Nanobody design against a lipocalin-like protein from Empedobacter

The target was a lipocalin-like domain-containing protein from Empedobacter. Its binding site lay across several strands and their neighboring loops, a surface that mixed aromatic, aliphatic, polar and charged side chains.

The target sequence: MVLGSFVVTNAQTESETLNWLQENKPTLDHVNCQAYNLYGDYFEITDDYVKLYNDEKQYCKIYWKDVTKVTTEDNFFYLISNKKVDDKNVQLKMLITNTPARESFVNALRHMVDLKTTIAKSKLF

The starting binder, a nanobody of 115 residues: QVQLQESGGGLVQAGGSLRLSCAASGSNTSINSVTWYRQAPGKQREWVATMIRGGITDYASSVEGRFTLSRDNAKNTVYLQMNSLKPEDTAVYYCNLLHGRRRYWGQGTQVTVSS

Folding the sequences together gives this model.
């Protein structure tokens, strides 16, 4: 396990990236879903999607294939999907106050998005 | 033991303002995180705003730009300034304190916004 560090290489697989994200979830200080005004107690990361949910059966699920970009603003970073609810993009707003941990988490999210796109292209052949 | 008391609710006309207070009492302990929720009749509780350690704040999209969190460490109190209130802001507002690994809830304060 490499806490607070993620370096993108051509050799890193989808499974390795997923494992890193799973192991490093505890570095998240805050996660909410903007389209639903949802603050979640639980954050699930799978090879198909990420899911934020709470004990009141409210949830926000974003499939990797629907992610259009990962952006940053100060200590916040965003996983933005092309899906909309009430004309608002479904997106996660995440906070990591530790800067090296935040940068690593952002890099891993971007790599996961790239892998899901690259894997889809390779299957066309 | 930590106890929370919300106050500042009431009846206000649309476009008006209210300031809610969440005061913590008991064993004097640092506030790690304070979250405001609200619940309207017949609806599920929804997240409104959170103040994280270090003073970082975040807001639900429905209230961003209209609501502002602040705190007075000497009084161990977090405030929610609510401006440009709308009828859809009508709800019971609850504060939730995360201290260590325990969550503490207040009893709630009613906010009613008339059109």
């Amino acid at each position: 396990m490499v806490l607070g560090s993620f370096v993108v290489t051509n050799a890193q697989t989808e499974s390795e990236t997923l494992n890193w994200l799973q192991e490093n979830k505890p570095t998240l200080d805050h996660v909410n879903c903007q389209a639903y005004n949802l603050y979640g107690d639980y954050f699930e990361i799978t090879d198909d999607y990420v899911k934020l949910y709470n004990d009141e059966k409210q949830y926000c699920k974003i499939y990797w294939k629907d992610v259009t970009k990962v952006t940053t603003e100060d200590n916040f970073f965003y996983l933005i999907s092309n899906k909309k609810v009430d004309d608002k993009n479904v997106q996660l707003k995440m906070l990591i106050t530790n800067t090296p941990a935040r940068e690593s988490f952002v890099n891993a999210l971007r790599h996961m998005v790239d892998l899901k796109t690259t894997i889809a292209k390779s299957k066309l052949f | 033991q930590v106890q929370l008391q919300e106050s500042g609710g009431g009846l206000v006309q649309a476009g008006g303002s209210l300031r809610l207070s969440c005061a913590a009492s008991g064993s004097n302990t640092s506030i790690n995180s304070v979250t405001w929720y609200r619940q309207a009749p017949g609806k599920q509780r929804e997240w409104v705003a959170t103040m994280i350690r270090g003073g970082i704040t975040d807001y639900a999209s429905s209230v961003e730009g209209r609501f502002t969190l602040s705190r007075d460490n000497a009084k161990n109190t977090v405030y929610l300034q609510m401006n440009s209130l709308k009828p859809e802001d009508t709800a019971v507002y609850y504060c939730n304190l995360l201290h260590g690994r325990r969550r503490y809830w207040g009893q709630g304060t009613q906010v009613t916004v008339s059109s």

Every structure and binding effect I describe was computed, and none was measured. Numbering runs sequentially along each chain and follows no antibody scheme.

In the starting model, the nanobody's CDR2 met target strand residues H30, N32, F76, K93 and L95. Its framework took part too, with W47 lying against target H30, N32, N37 and Y39. Each mutant was made from the best design so far, which I call the template.

The way I see it, I52Y was a large predicted loss for binding. In CDR2, the binder's I52 had rested against target H30, and with tyrosine there the complex could not be placed reliably. Perhaps the ring was too bulky for the space.

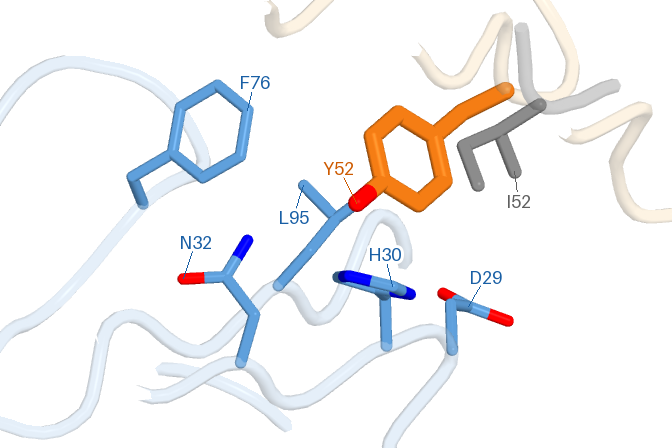
I52Y is shown with the old side chain in gray, the new one in orange, and target D29, H30, N32, F76 and L95 in blue. Here and below, any dashes link polar atoms that lie close in one sampled model; a bond that most other predictions lack is treated as absent in the text.

The effect of I52Y/R103L on computed binding was strongly negative. The second replacement removed a CDR3 arginine that had only grazed target Y39 and D41. Again no dependable binding arrangement emerged. Tyrosine alone had done as much, so I could conclude only that leucine offered no rescue.

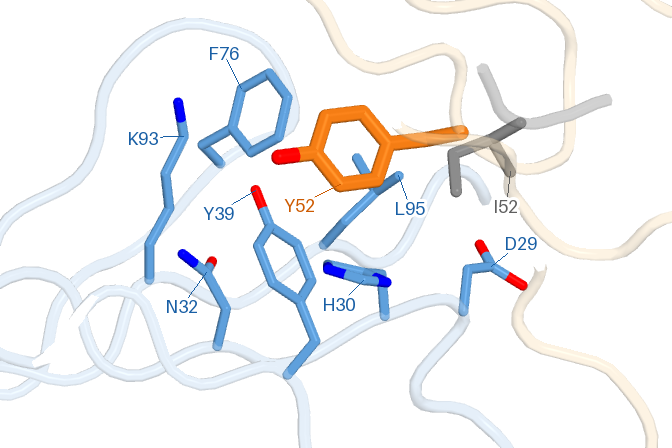
I52Y is shown near target D29, H30, Y39, F76 and L95.

As for D58Y/Y59T, the binder ended up binding far worse in the prediction. D58, in CDR2, had hydrogen-bonded to target H30 and N32, leaned on F76 and formed a salt bridge with K93, while its neighbor Y59 had no lasting contact. The mutant's position on the target was uncertain. I suspected the large ring at 58, but the two replacements were not separated.

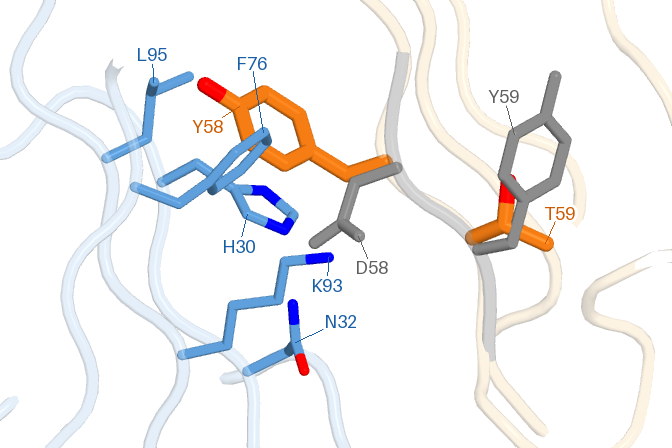
D58Y/Y59T is laid onto the template's pose beside target H30, N32, F76, K93 and L95.

There was reason to expect that I56L/R103M made binding much weaker. The binder's I56, in CDR2, had sat on the hydrophobic pair of target F76 and L95, while R103 skimmed target Y39 and D41. Leucine kept the greasy character but moved the branch point, and methionine removed a charge. Either could have mattered, and there was no trustworthy complex to inspect.

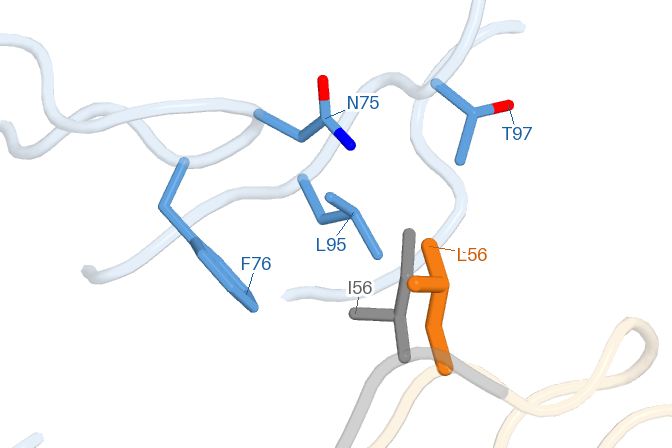
I56L is shown with target N75, F76, L95 and T97.

Here's what R53G/H99R did to this binder: it kept predicted affinity about the same. Neither position 53 in CDR2 nor position 99 in CDR3 engaged the target consistently, before or after, which probably explained why such large chemical changes were tolerated. The starting design remained the template.

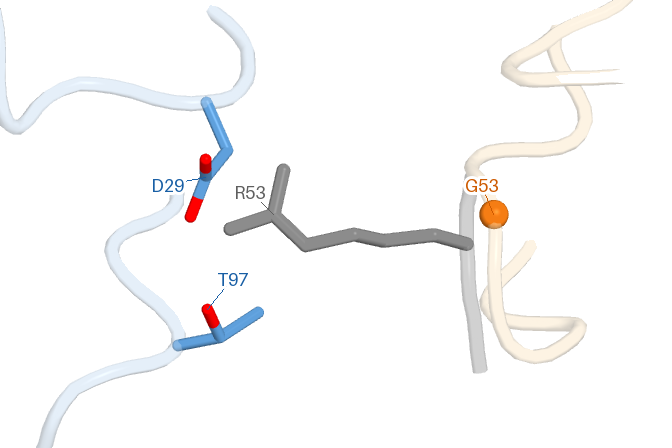
R53G is shown with target D29 and T97.

What was modeled next was R53G/L98K, and it appeared to leave binding essentially unaffected. Position 53 again stayed out of the interface. At position 98 in CDR3, neither the old leucine nor the new lysine found a steady partner, and the pair was not kept.

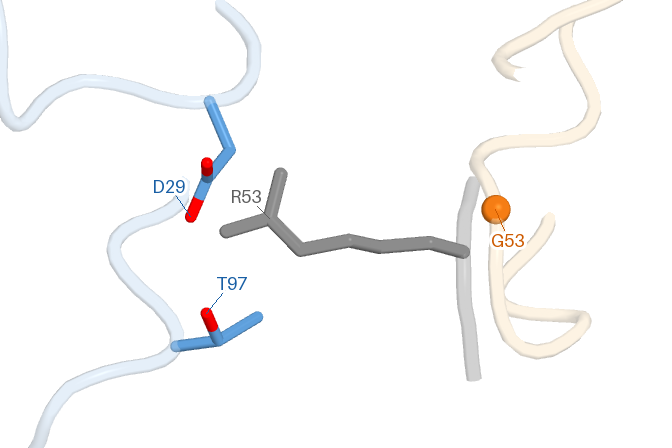
Target D29 and T97 are drawn alongside R53G.

As I read the prediction, L98K/R103K was a gain for binding. This time the binder's K98 hydrogen-bonded to target Y39 and formed a salt bridge with D41. K103 also paired with D41, which the arginine had only brushed. Positive charge plausibly suited this acidic spot, though K98 had found no partner in the previous mutant, so I credited the combination. It became the template.

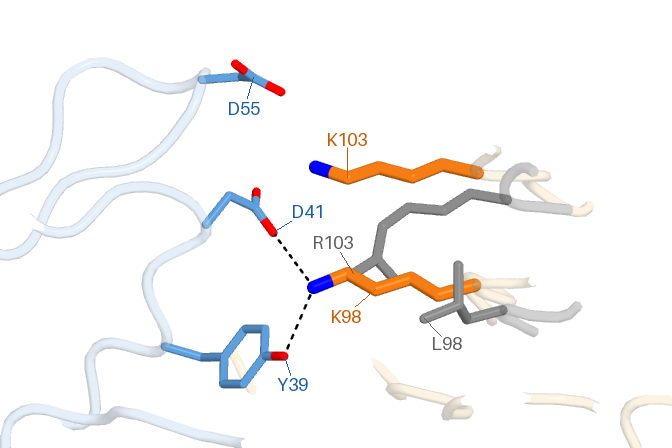
L98K/R103K is shown with target Y39, D41 and D55.

The effect of D58E on predicted binding was negative. Glutamate preserved the salt bridge with target K93 and the contact with H30 and F76, but lost aspartate's hydrogen bonds to H30 and N32. The extra methylene may have left a charged group in the interface with too little to satisfy it.

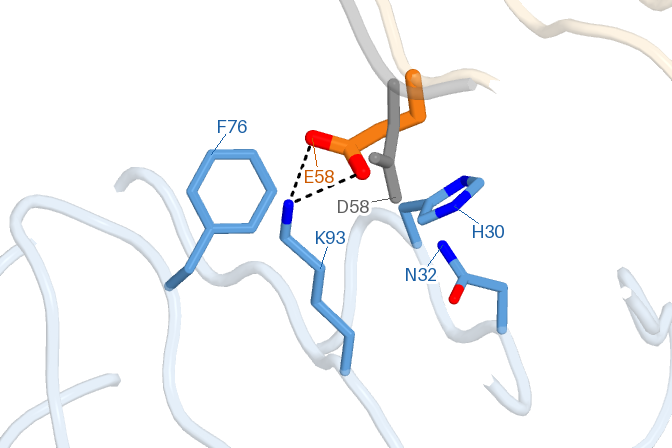
D58E is shown with target H30, N32, F76 and K93.

As for T35I/I52K, the modeled binder ended up binding worse. In CDR1, I35 settled against target Y39, which threonine had hardly reached. K52 traded isoleucine's contact with target H30 and L95 for hydrogen bonds to Y39 and the backbone of D29. Farther away, the binder's S61 lost its hydrogen bonds to target N37. The new contacts apparently did not repay those losses.

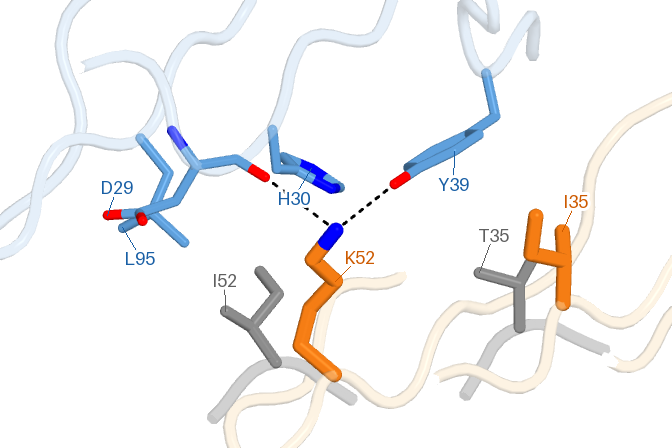
T35I/I52K is shown with target D29, H30, Y39 and L95.

There was reason to expect that G54Q made binding stronger. This CDR2 glycine had offered the target no stable contact, whereas glutamine lay against target T97 and hydrogen-bonded to it. A long, neutral amide seemed well suited to reaching that polar loop residue. G54Q joined the two lysines in the template.

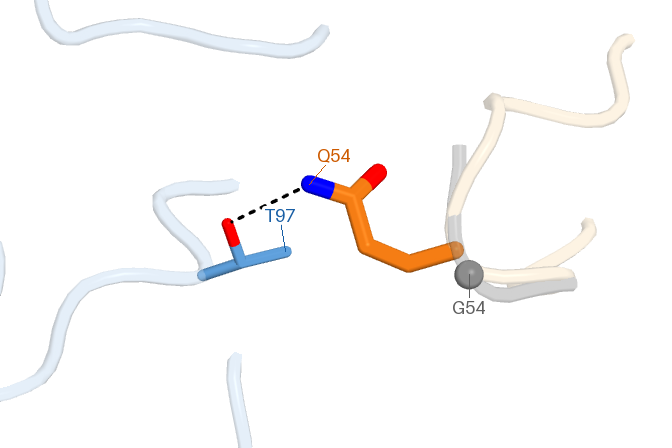
G54Q is shown with target T97.

Here's what I52R did to this binder: it lowered predicted affinity sharply. In this template, I52 rested on target D29 and L95. Arginine, like lysine before it, instead hydrogen-bonded to target Y39 and the D29 backbone. The binder's S61 again let go of target N37, although W47 gained a backbone hydrogen bond to that residue. I inferred that a long, charged chain here cost nonpolar contact and disturbed how the framework sat.

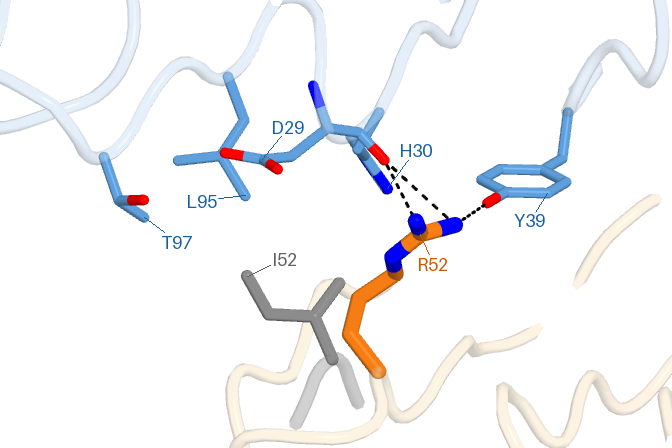
I52R is shown with target D29, H30, Y39, L95 and T97.

What was modeled in this case was I52V/K103R, and it appeared to leave binding about where it was. Valine maintained the contact with target D29 and L95, arginine retained the salt bridge to D41, and the binder's I56 picked up contact with target N75. Both conservative replacements seemed to do the old jobs, and the template stayed as it was.

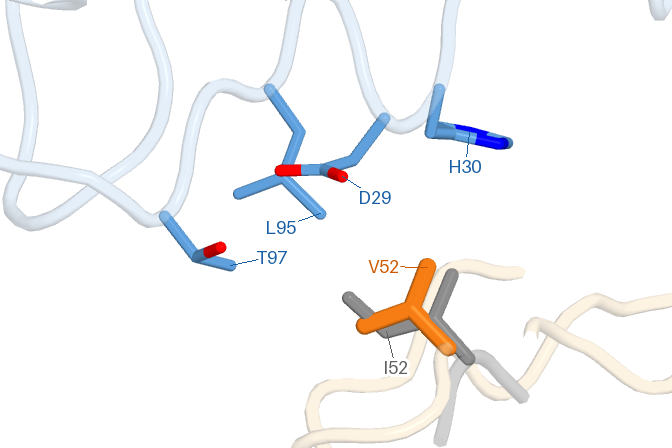
I52V is shown with target D29, H30, L95 and T97.

The way I see it, T35L/D58I was a predicted gain for binding. L35 made fuller contact with target Y39 than threonine had. I58 gave up aspartate's hydrogen bonds and salt bridge but still nestled among target H30, F76 and K93. Two rings and the hydrocarbon stem of a lysine could well have favored a nonpolar neighbor. In the framework, Q44 and S62 gained hydrogen bonds to target Q58 and N37 respectively, and W47 gained contact with H30, while S61 lost a hydrogen bond to N37. Both replacements entered the template.

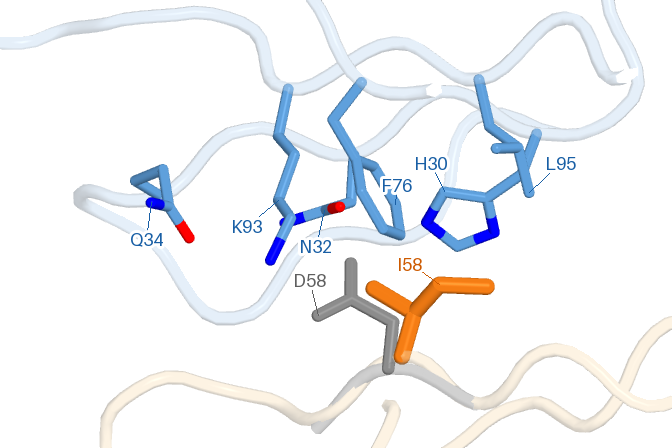
D58I is shown with target H30, N32, Q34, F76, K93 and L95.

The effect of the reversal I58D on computed binding was negative. Aspartate recovered its hydrogen bonds to target H30 and N32 and its salt bridge with K93, and the binder's S61 regained its bond to target N37. Because L35 stayed put, this mutant isolated isoleucine's advantage at 58. My inference was that stripping water from the carboxylate cost more than those polar contacts returned.

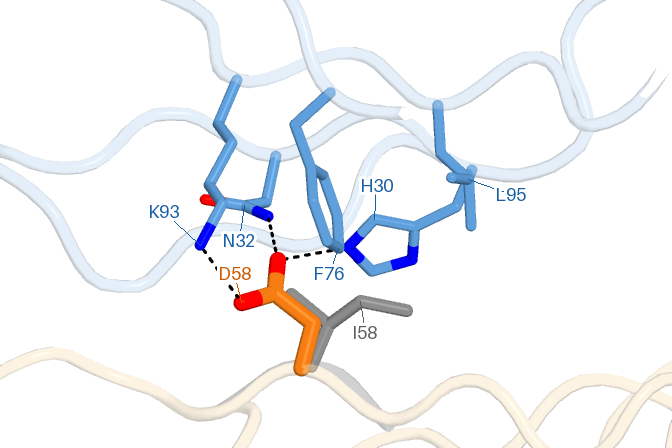
I58D is shown with target H30, N32, F76, K93 and L95.

As for I56S/K98S, the binder ended up binding far worse in the model. S56 abandoned isoleucine's seat on target F76 and L95 and only skimmed L95 and T97, while S98 lost lysine's hydrogen bond to target Y39. Elsewhere, the binder's I52 came away from target L95, and Q44 and Q54 lost their hydrogen bonds to target Q58 and T97. The serines were probably too short, but I could not divide the damage between them.

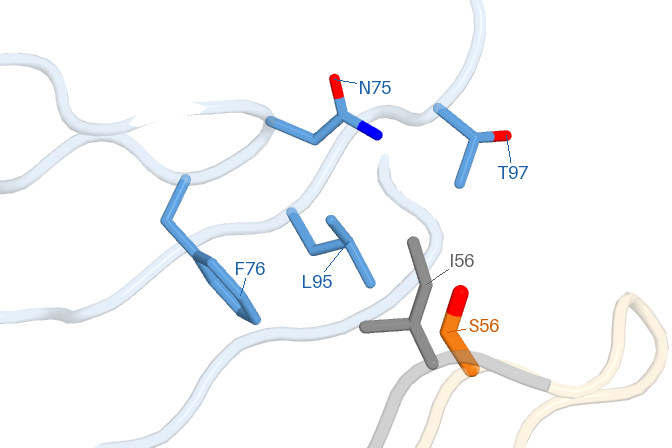
I56S is shown with target N75, F76, L95 and T97.

There was reason to expect that I52L/I58N made binding weaker. L52 held on to target L95 but no longer met D29. N58 kept isoleucine's neighbors and added hydrogen bonds to target H30, N32 and K93, while the binder's Q54 lost its hold on target T97. That fitted a preference for a nonpolar residue at 58, though the altered branching at 52 could also have been responsible.

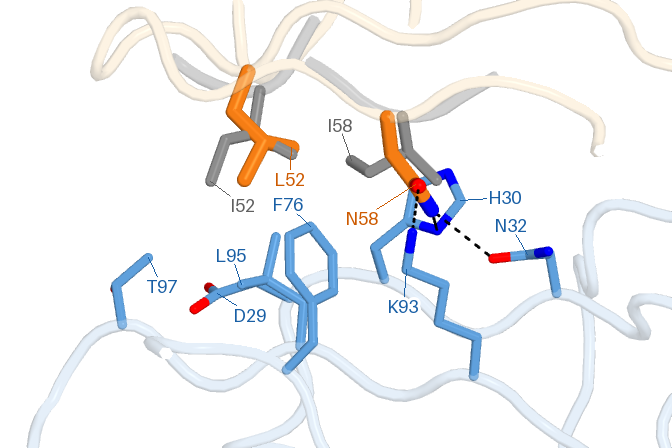
I52L/I58N is shown with target D29, H30, N32, F76, K93, L95 and T97.

Here's what T50R/K98T did to this binder: it lowered predicted affinity. In CDR2, T50 had scarcely reached target H30 and Y39, whereas arginine pressed against both and hydrogen-bonded to H30 and the D29 backbone. Framework R45 also gained a backbone hydrogen bond to target Q58. However, T98 lost lysine's bond to target Y39, the binder's I52 left target L95, and Q44 and Q54 lost their bonds to target Q58 and T97. The local gains seemed to be outweighed, and the template was retained.

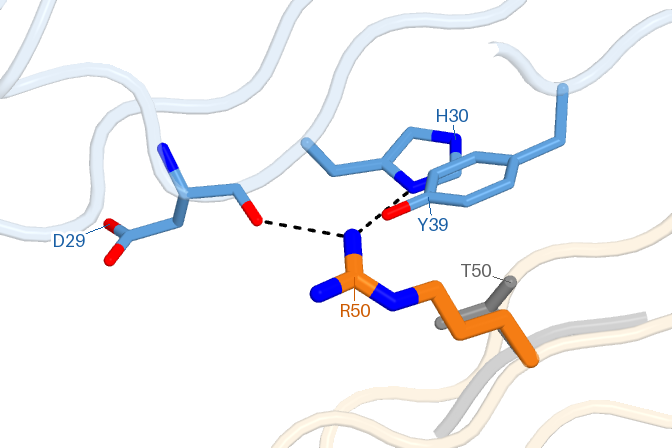
T50R is shown with target D29, H30 and Y39.

The best design overall therefore carried T35L/G54Q/D58I/L98K/R103K. It was predicted to bind far better than the starting nanobody, and its interface was modeled with confidence.

Its sequence: QVQLQESGGGLVQAGGSLRLSCAASGSNTSINSVLWYRQAPGKQREWVATMIRQGITIYASSVEGRFTLSRDNAKNTVYLQMNSLKPEDTAVYYCNLKHGRRKYWGQGTQVTVSS

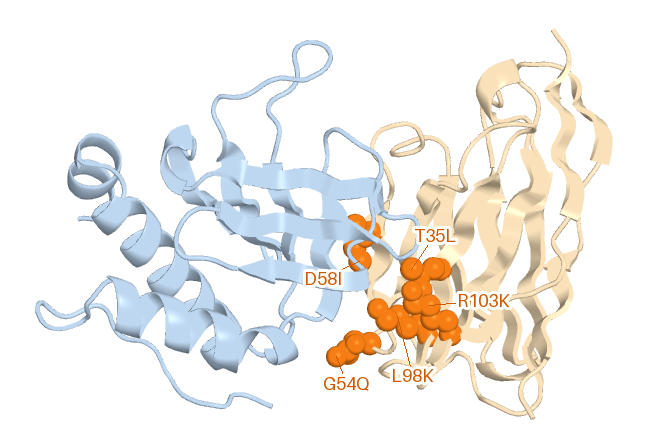
The whole final complex is shown with the target in pale blue, the binder in pale orange, and the side chains that differ from the start as orange spheres.

So what did this target want from a binder? The predictions favored branched, nonpolar side chains in CDR2: isoleucine or probably valine at 52 against target D29 and L95, isoleucine at 56 on F76 and L95, and isoleucine at 58 among H30, F76 and K93. Around that core, they favored glutamine at 54 for target T97 and, as a pair, positive residues at 98 and 103, which ended up engaging target Y39 and the acidic D41 and D55 respectively. Leucine at 35 lay against target Y39, though its own contribution was never isolated. The unchanged framework supplied the rest, with W47 on target H30, N32, N37 and Y39, Q44 on target Q58, and E46, A60, S61 and S62 around target N37.

The predictions argued against tyrosine or a long positive side chain at 52, and against acidic residues in place of isoleucine at 58. From paired replacements only, they also cautioned against tyrosine or asparagine at 58, arginine at 50, changing I56 or shortening K98. Above all, they favored a close nonpolar fit at the center, with hydrogen bonds and salt bridges added where that fit was left intact.